Side-chain substitutions in a nanobody against a cyanovirin-N domain protein

The surface covered by the binder is a patch of strands and neighboring loops, edged by a helical segment, on a cyanovirin-N domain-containing protein from unclassified Betaproteobacteria. All structures, and every change in binding, come from computation rather than measurement.

Target sequence: MSNSLKISILSAIMLQIPCGHATDTNCKLTVNGGIGMNGACTFNAETGEFSDGLLKTACRSGMAECHPDDLEVIRGGVFGHIVAKDGTWEFCWNNGGYTEINECFEGLRREYSCWLKPHKVVFCVDQ

Starting nanobody sequence: EVQLVESGGGVVQPGGSLRLSCVASRIKVSHVGIAWYRQTPGNQRDWLATIILSFFIKYADSVKGRFTVSRDNAKNTVYLQMNSLRPEDTALYYCRDLSSGYWGQGTLVTVSS

Backbone model:
């Protein structure tokens, strides 16, 4: 019953979201009581991917023209994804990583605009 | 420990297209940045494209507009779609996991009439 209801509710919600592109919105994220995000973000409802848009690259050499070996991510921002997994939700984020996701939580529940695991993660996306 | 396997290379005429695949194991392509490179004999590897999540995609000027990178998380695969191929695109093509620095063994693309 609950999986069927969750699927029906999620299907209706996803049908209302614009297709084809991530949307600019607002995100709130707390992890273990610490604030990870609170403000403008981009969220792709089809993939569950999110970003605060602050990932930045620069040339290691500092020169205007950059060889590929000198190109590096100098600020990762906050990014990750929230995806359905085994009847619940999995939240993964970079947790300070520049080019990689470093931390995942399983067993989140969806409640309206938020996904949560008590005392671990609260992730909300304005809709 | 990280393993990347490129495939999809072959011989194609100028103006043709190929789709390369980079299949990963012991990492999730949804969790790391992946980049494509190519190499001709006697030269260093040239960077072509980078993908981190669906939001950060960057291309070298030499391939912008002709090559497209994409990802299929369910298959743990990153693709390089190569269109309007030219003889100078003949090379050994590699993918690289940016978090570990590991390289695949490469797949050969030959563009010739």
């Amino acid at each position: 019953m609950s999986n069927s209801l969750k699927i029906s509710i999620l299907s209706a919600i996803m049908l209302q979201i614009p297709c084809g592109h991530a949307t600019d919105t607002n995100c709130k994220l707390t992890v273990n009581g610490g604030i990870g995000m609170n403000g403008a973000c981009t969220f792709n409802a089809e993939t569950g991917e999110f970003s605060d848009g602050l990932l930045k690259t620069a040339c290691r050499s500092g020169m205007a023209e950059c060889h590929p070996d000198d190109l590096e991510v100098i600020r990762g921002g906050v990014f990750g994804h929230i995806v359905a997994k085994d009847g619940t939700w999995e939240f993964c984020w970079n947790n300070g990583g520049y080019t990689e996701i470093n931390e995942c939580f399983e067993g989140l529940r969806r409640e309206y605009s938020c996904w949560l695991k008590p005392h671990k993660v609260v992730f909300c996306v304005d809709q | 420990e990280v393993q990347l396997v490129e495939s999809g290379g072959g011989v194609v005429q100028p103006g043709g297209s190929l789709r390369l695949s980079c299949v990963a194991s012991r990492i999730k392509v949804s969790h790391v940045g992946i980049a494509w490179y190519r190499q001709t004999p006697g030269n260093q590897r040239d960077w072509l494209a980078t993908i981190i999540l669906s939001f950060f995609i960057k291309y070298a000027d030499s391939v912008k507009g002709r090559f497209t990178v994409s990802r299929d998380n369910a298959k743990n695969t990153v693709y390089l779609q190569m269109n309007s191929l030219r003889p100078e695109d003949t090379a050994l093509y590699y993918c690289r996991d940016l978090s570990s620095g590991y390289w695949g063994q490469g797949t050969l693309v030959t563009v010739s009439s």

Residues are numbered sequentially along each chain, not by an antibody scheme. Each design makes one substitution in the current lead, the best binder up to that point.

The first design changes Lys58 to Arg in the binder's CDR2, where lysine only grazes target Thr57. What this produces is tighter predicted binding, and the design becomes the current lead. The pose shifts and arginine rests against Thr57, perhaps because its broad guanidinium group offers more surface for packing.

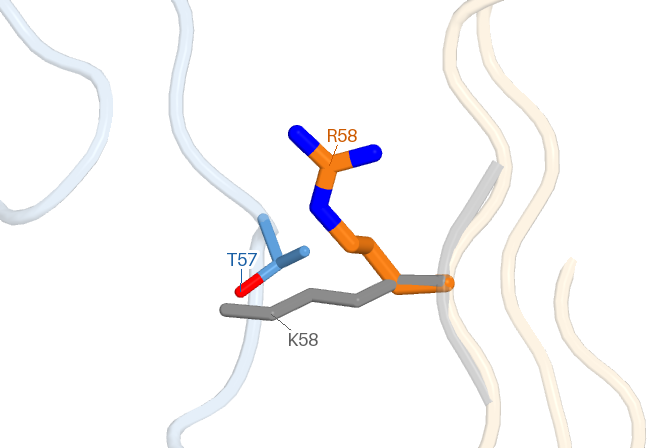
Lys58 to Arg near target Thr57, with the old binder laid onto the new pose, the old side chain gray, the new one orange and target residues blue. In every panel, a dashed line is a polar contact in that particular model; the description keeps to bonds found in a majority of the models.

In CDR1, Ser30 to Tyr replaces a residue in faint contact with target His81 and Ile101. Predicted affinity declines, and the lead is kept. The ring makes no firmer contact, and the pose moves. Binder Trp47 gains packing on target Cys66, but binder Asp46 comes close to target Glu65, and repulsion between these acids may contribute to the loss.

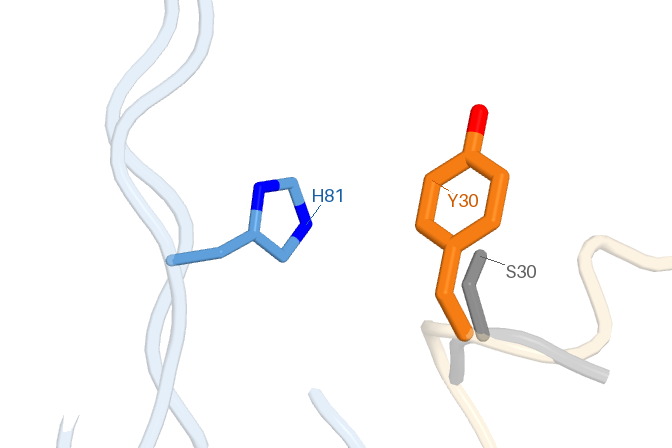
Ser30 to Tyr beside target His81.

Ile52 to Leu alters a CDR2 side chain lying against target Leu55 and Phe79. Engagement with the target is predicted to intensify, and this design takes over as the current lead. Leucine keeps these contacts and also reaches target Ile74, suggesting that branching farther from the backbone suits this hydrophobic patch. The gain comes even though target Thr99 loses a backbone hydrogen bond with binder Gly33 and packing with binder Leu98.

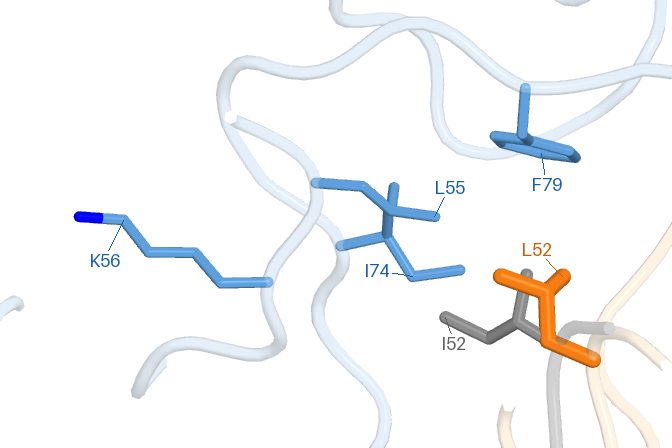
Ile52 to Leu among target Leu55, Lys56, Ile74 and Phe79.

The adjacent binder residue, which rests on target Glu49 and Phe79, is changed from Leu53 to Phe. Carrying this substitution, the binder is predicted to bind far worse than the current lead. The ring meets the same partners, while binder Phe56 loses contact with target Lys56. The added bulk may disturb how the loop sits.

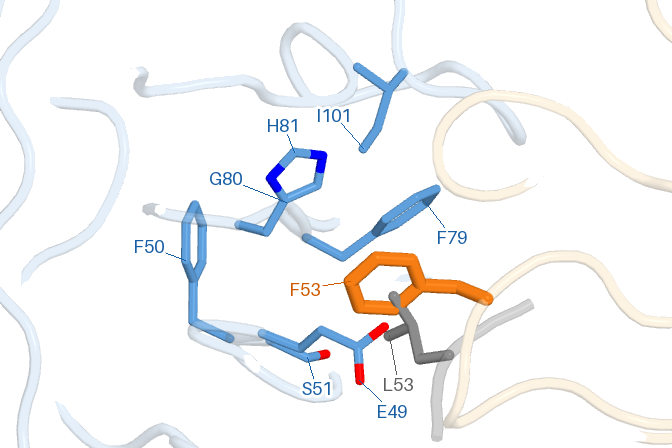
Leu53 to Phe near target Glu49, Phe79 and their neighbors.

Phe55 to Trp enlarges a CDR2 ring that spreads across target Ala22, Thr42, Asn44, Glu49, Phe50 and Ser51. The result is much weaker predicted binding, and the substitution is dropped. Tryptophan touches the same residues, so the contacts do not explain the loss, although the larger ring may fit this strand surface less well.

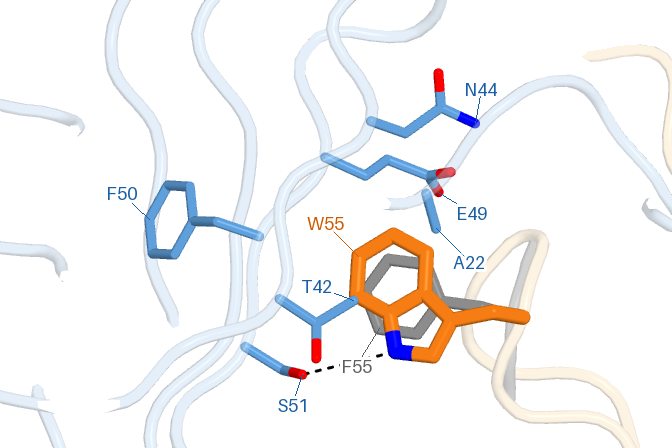
Phe55 to Trp against target Ala22, Thr42, Asn44, Glu49, Phe50 and Ser51.

Phe55 to Ile puts an aliphatic side chain in place of that same broadly packed ring. Computed affinity falls below that of the current lead. Isoleucine retains target Glu49, Phe50 and Ser51 but gives up Ala22, Thr42 and Asn44, and a new contact between binder Leu53 and target Gly80 evidently does not compensate. With the tryptophan result, this suggests a site matched to the size and flat shape of phenylalanine.

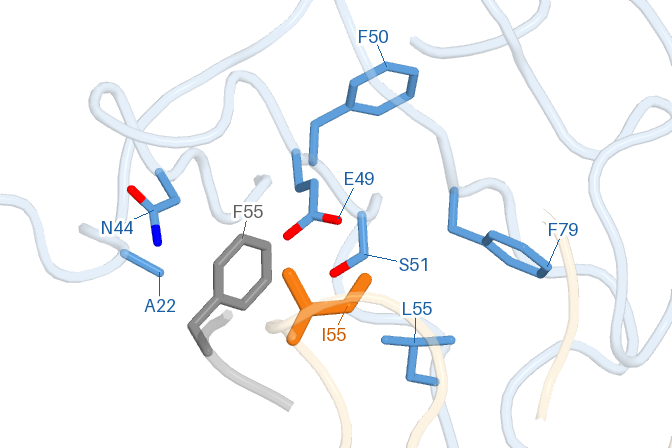
Leu52's neighbor Phe55 changed to Ile, near target Ala22, Asn44, Glu49, Phe50 and Ser51.

Leu52 to Met exchanges the binder side chain that covers target Leu55, Ile74 and Phe79. Predicted engagement fades sharply, so leucine stays. The variant cannot be placed reliably on the target, and its contacts are unknown. Hydrophobicity alone seems insufficient, since both branched residues fare better here than flexible methionine.

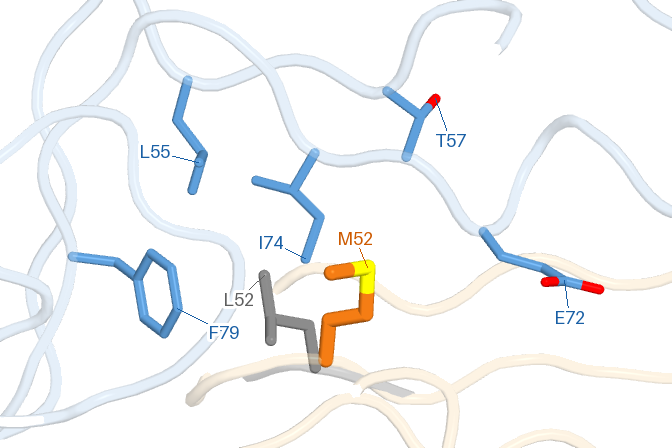
Leu52 to Met, laid onto the earlier pose near target Leu55, Ile74 and Phe79.

Ser30 to Glu introduces a charge where the binder's serine brushes target His81 and Ile101. This binder is expected to bind far worse than the current lead. Glutamate only skims Ile101, and the pose shifts, with binder Arg58 picking up contact with target Thr57. Since tyrosine also moves the pose and fares poorly, the position may need a small side chain.

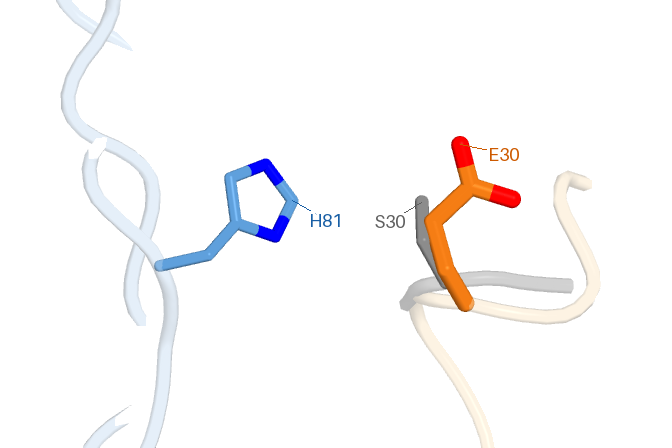
Ser30 to Glu beside target His81.

In CDR3, Leu98 to Ala shortens a side chain that leans on target Glu72. Weaker binding is predicted, and the lead is unchanged. Alanine has no persistent contact with the target and the pose moves, suggesting that leucine helps to steady the binder.

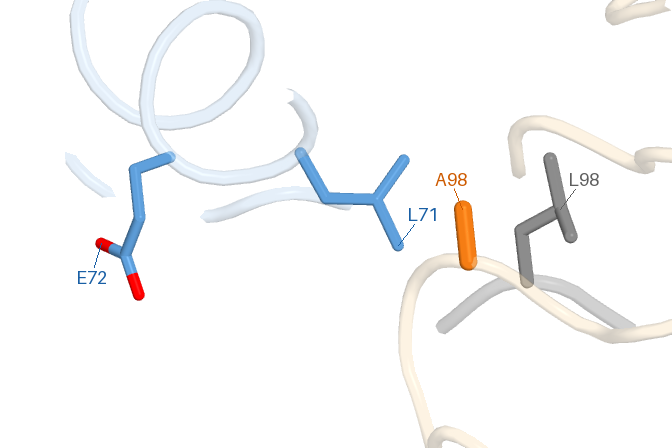
Leu98 to Ala near target Leu71 and Glu72.

Ser54 to Arg replaces a CDR2 residue that hydrogen-bonds to target Asn44 and Glu49, with a further bond to Glu49 from its backbone. Predicted affinity drops steeply, and the design is set aside. No dependable pose emerges. Although an acid is nearby, arginine is probably too long to reproduce the short-range bonds of serine.

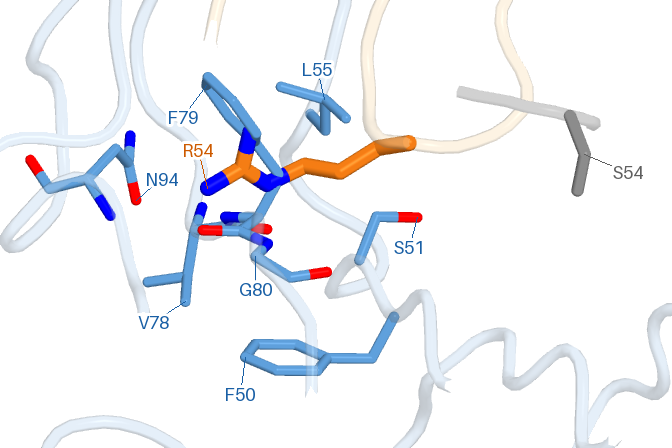
Ser54 to Arg, laid onto the earlier pose near target Phe50, Ser51, Leu55 and Phe79.

Val32 to Tyr changes a CDR1 residue that makes glancing contact with target Glu100. Modelled engagement remains about steady, and the current lead stands. Tyrosine does pack against Glu100, but covering a charged loop residue apparently adds little.

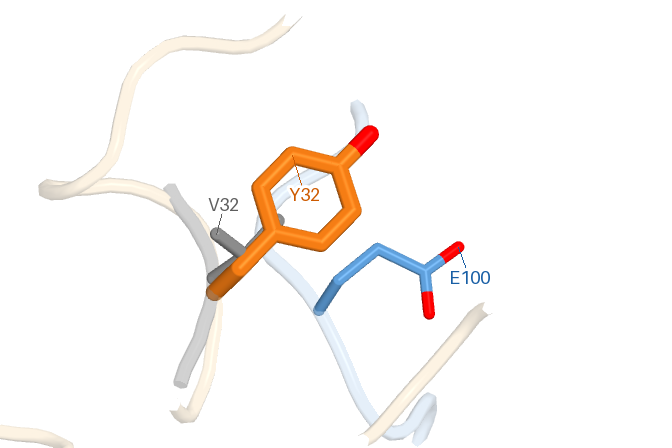
Val32 to Tyr beside target Glu100.

Phe56 to Leu removes a CDR2 ring lying along target Leu55, Lys56 and Thr57. With this substitution the binder is predicted to bind better, and it becomes the current lead. Leucine contacts only Leu55, while binder Arg58, whose contact with Thr57 varies between models, now packs there. The smaller side chain may preserve the useful hydrophobic contact while leaving room for the arginine.

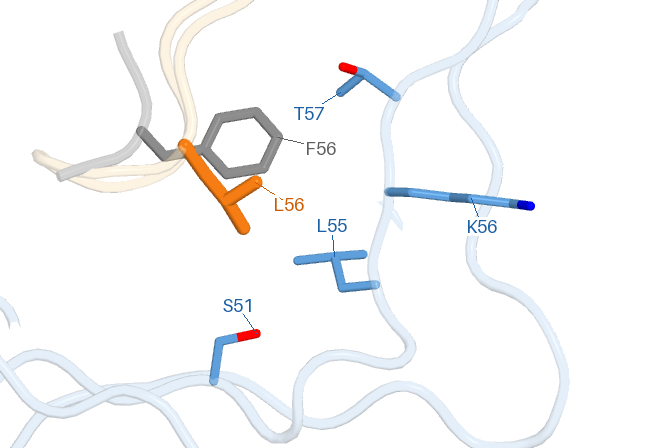
Phe56 to Leu near target Ser51, Leu55, Lys56 and Thr57.

Leu56 to Asn makes the binder residue resting on target Leu55 polar, with little change in size. Far weaker binding is predicted, and leucine is retained. The modelled complex is too uncertain to show contacts. An amide is presumably a poor partner for the target's leucine, against which both nonpolar residues pack.

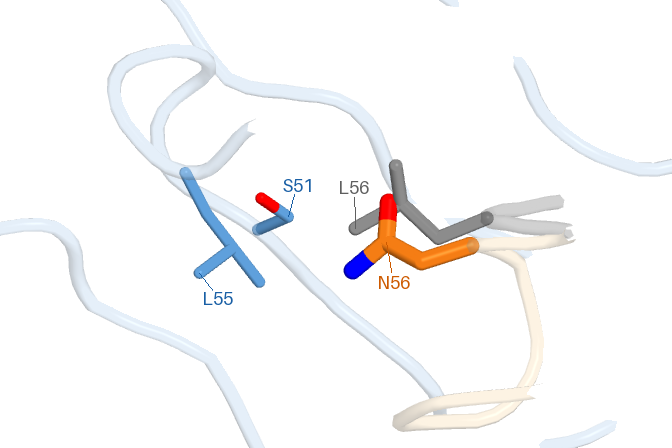
Leu56 to Asn, laid onto the earlier pose near target Ser51 and Leu55.

Arg58 to Ile replaces the binder side chain now packed on target Thr57. Computed affinity declines markedly from the current lead. Isoleucine makes only marginal contact with target Thr57 and Leu71. Lysine also makes little contact here, so arginine's combination of reach and a flat end group may be what matters.

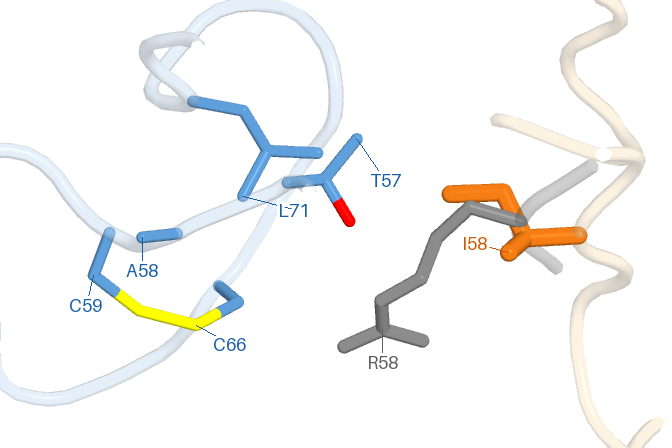
Arg58 to Ile near target Thr57, Ala58, Cys59, Cys66 and Leu71.

In CDR3, Ser99 to Tyr enlarges a residue that sits against target Glu100. Predicted engagement is essentially unchanged, and the substitution is not carried forward. Tyrosine keeps that contact. Elsewhere, binder Tyr37 and Arg58 form hydrogen bonds to the backbone of target Cys66 and Ala64, respectively, and binder Trp47 meets target Glu65. Why these additions bring no benefit is unclear.

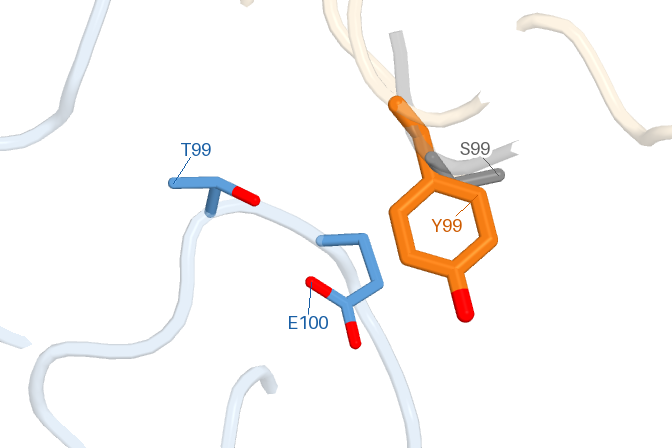
Ser99 to Tyr near target Thr99 and Glu100.

Ser54 to Ala removes the binder hydroxyl that bonds to target Asn44 and Glu49. This variant is predicted to bind far worse than the current lead. Only the backbone bond to Glu49 survives, and binder Arg58 loses contact with target Thr57. Taken with the arginine result, this implies that the site needs a hydrogen-bonding group on a short side chain.

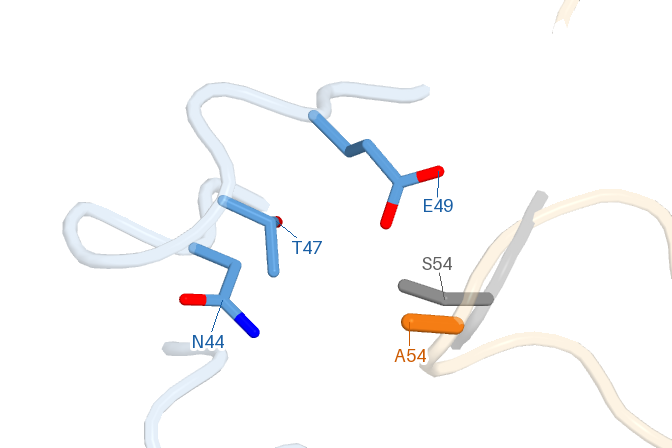
Ser54 to Ala near target Asn44, Thr47 and Glu49.

The best design overall combines Lys58 to Arg, Ile52 to Leu and Phe56 to Leu, all in CDR2. It is predicted to bind far better than the starting nanobody, and its interface is modelled with confidence.

Final nanobody sequence: EVQLVESGGGVVQPGGSLRLSCVASRIKVSHVGIAWYRQTPGNQRDWLATILLSFLIRYADSVKGRFTVSRDNAKNTVYLQMNSLRPEDTALYYCRDLSSGYWGQGTLVTVSS

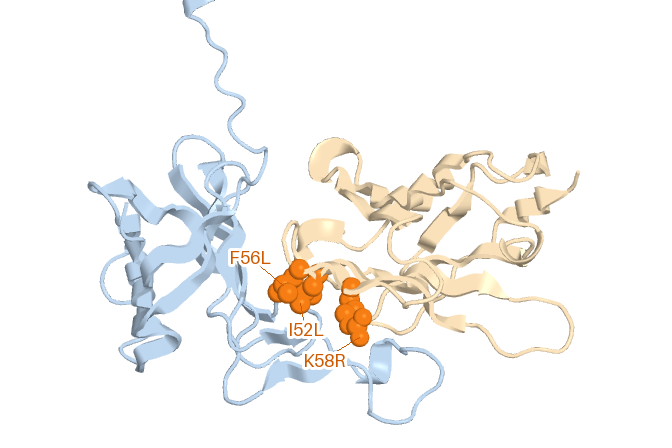
The whole final complex, with the target pale blue, the binder pale orange and side chains that differ from the start shown as orange spheres.

For this target, the predictions favor an interface carried by a closely fitted CDR2. On the binder, they favor leucines at 52 and 53 against target Phe79, a small hydrogen-bonding serine at 54 for target Asn44 and Glu49, and phenylalanine at 55 across the adjoining strands. They also favor a compact nonpolar leucine at 56 against target Leu55 and arginine at 58 against target Thr57. Supporting contacts, not tested by substitution, include binder Arg71 in a salt bridge with target Glu49, binder His31 in a backbone hydrogen bond with target Ile101, and binder Tyr37 and Trp47 on target Pro68 and Cys66.

The predictions argue against larger rings at binder positions 53 and 55, methionine at 52, an amide at 56, isoleucine at 55 or 58, and losing the hydroxyl at 54. Outside CDR2, they favor keeping Ser30 small and Leu98 untrimmed, while tyrosine at 32 or 99, facing target Glu100, is tolerated without predicted gain.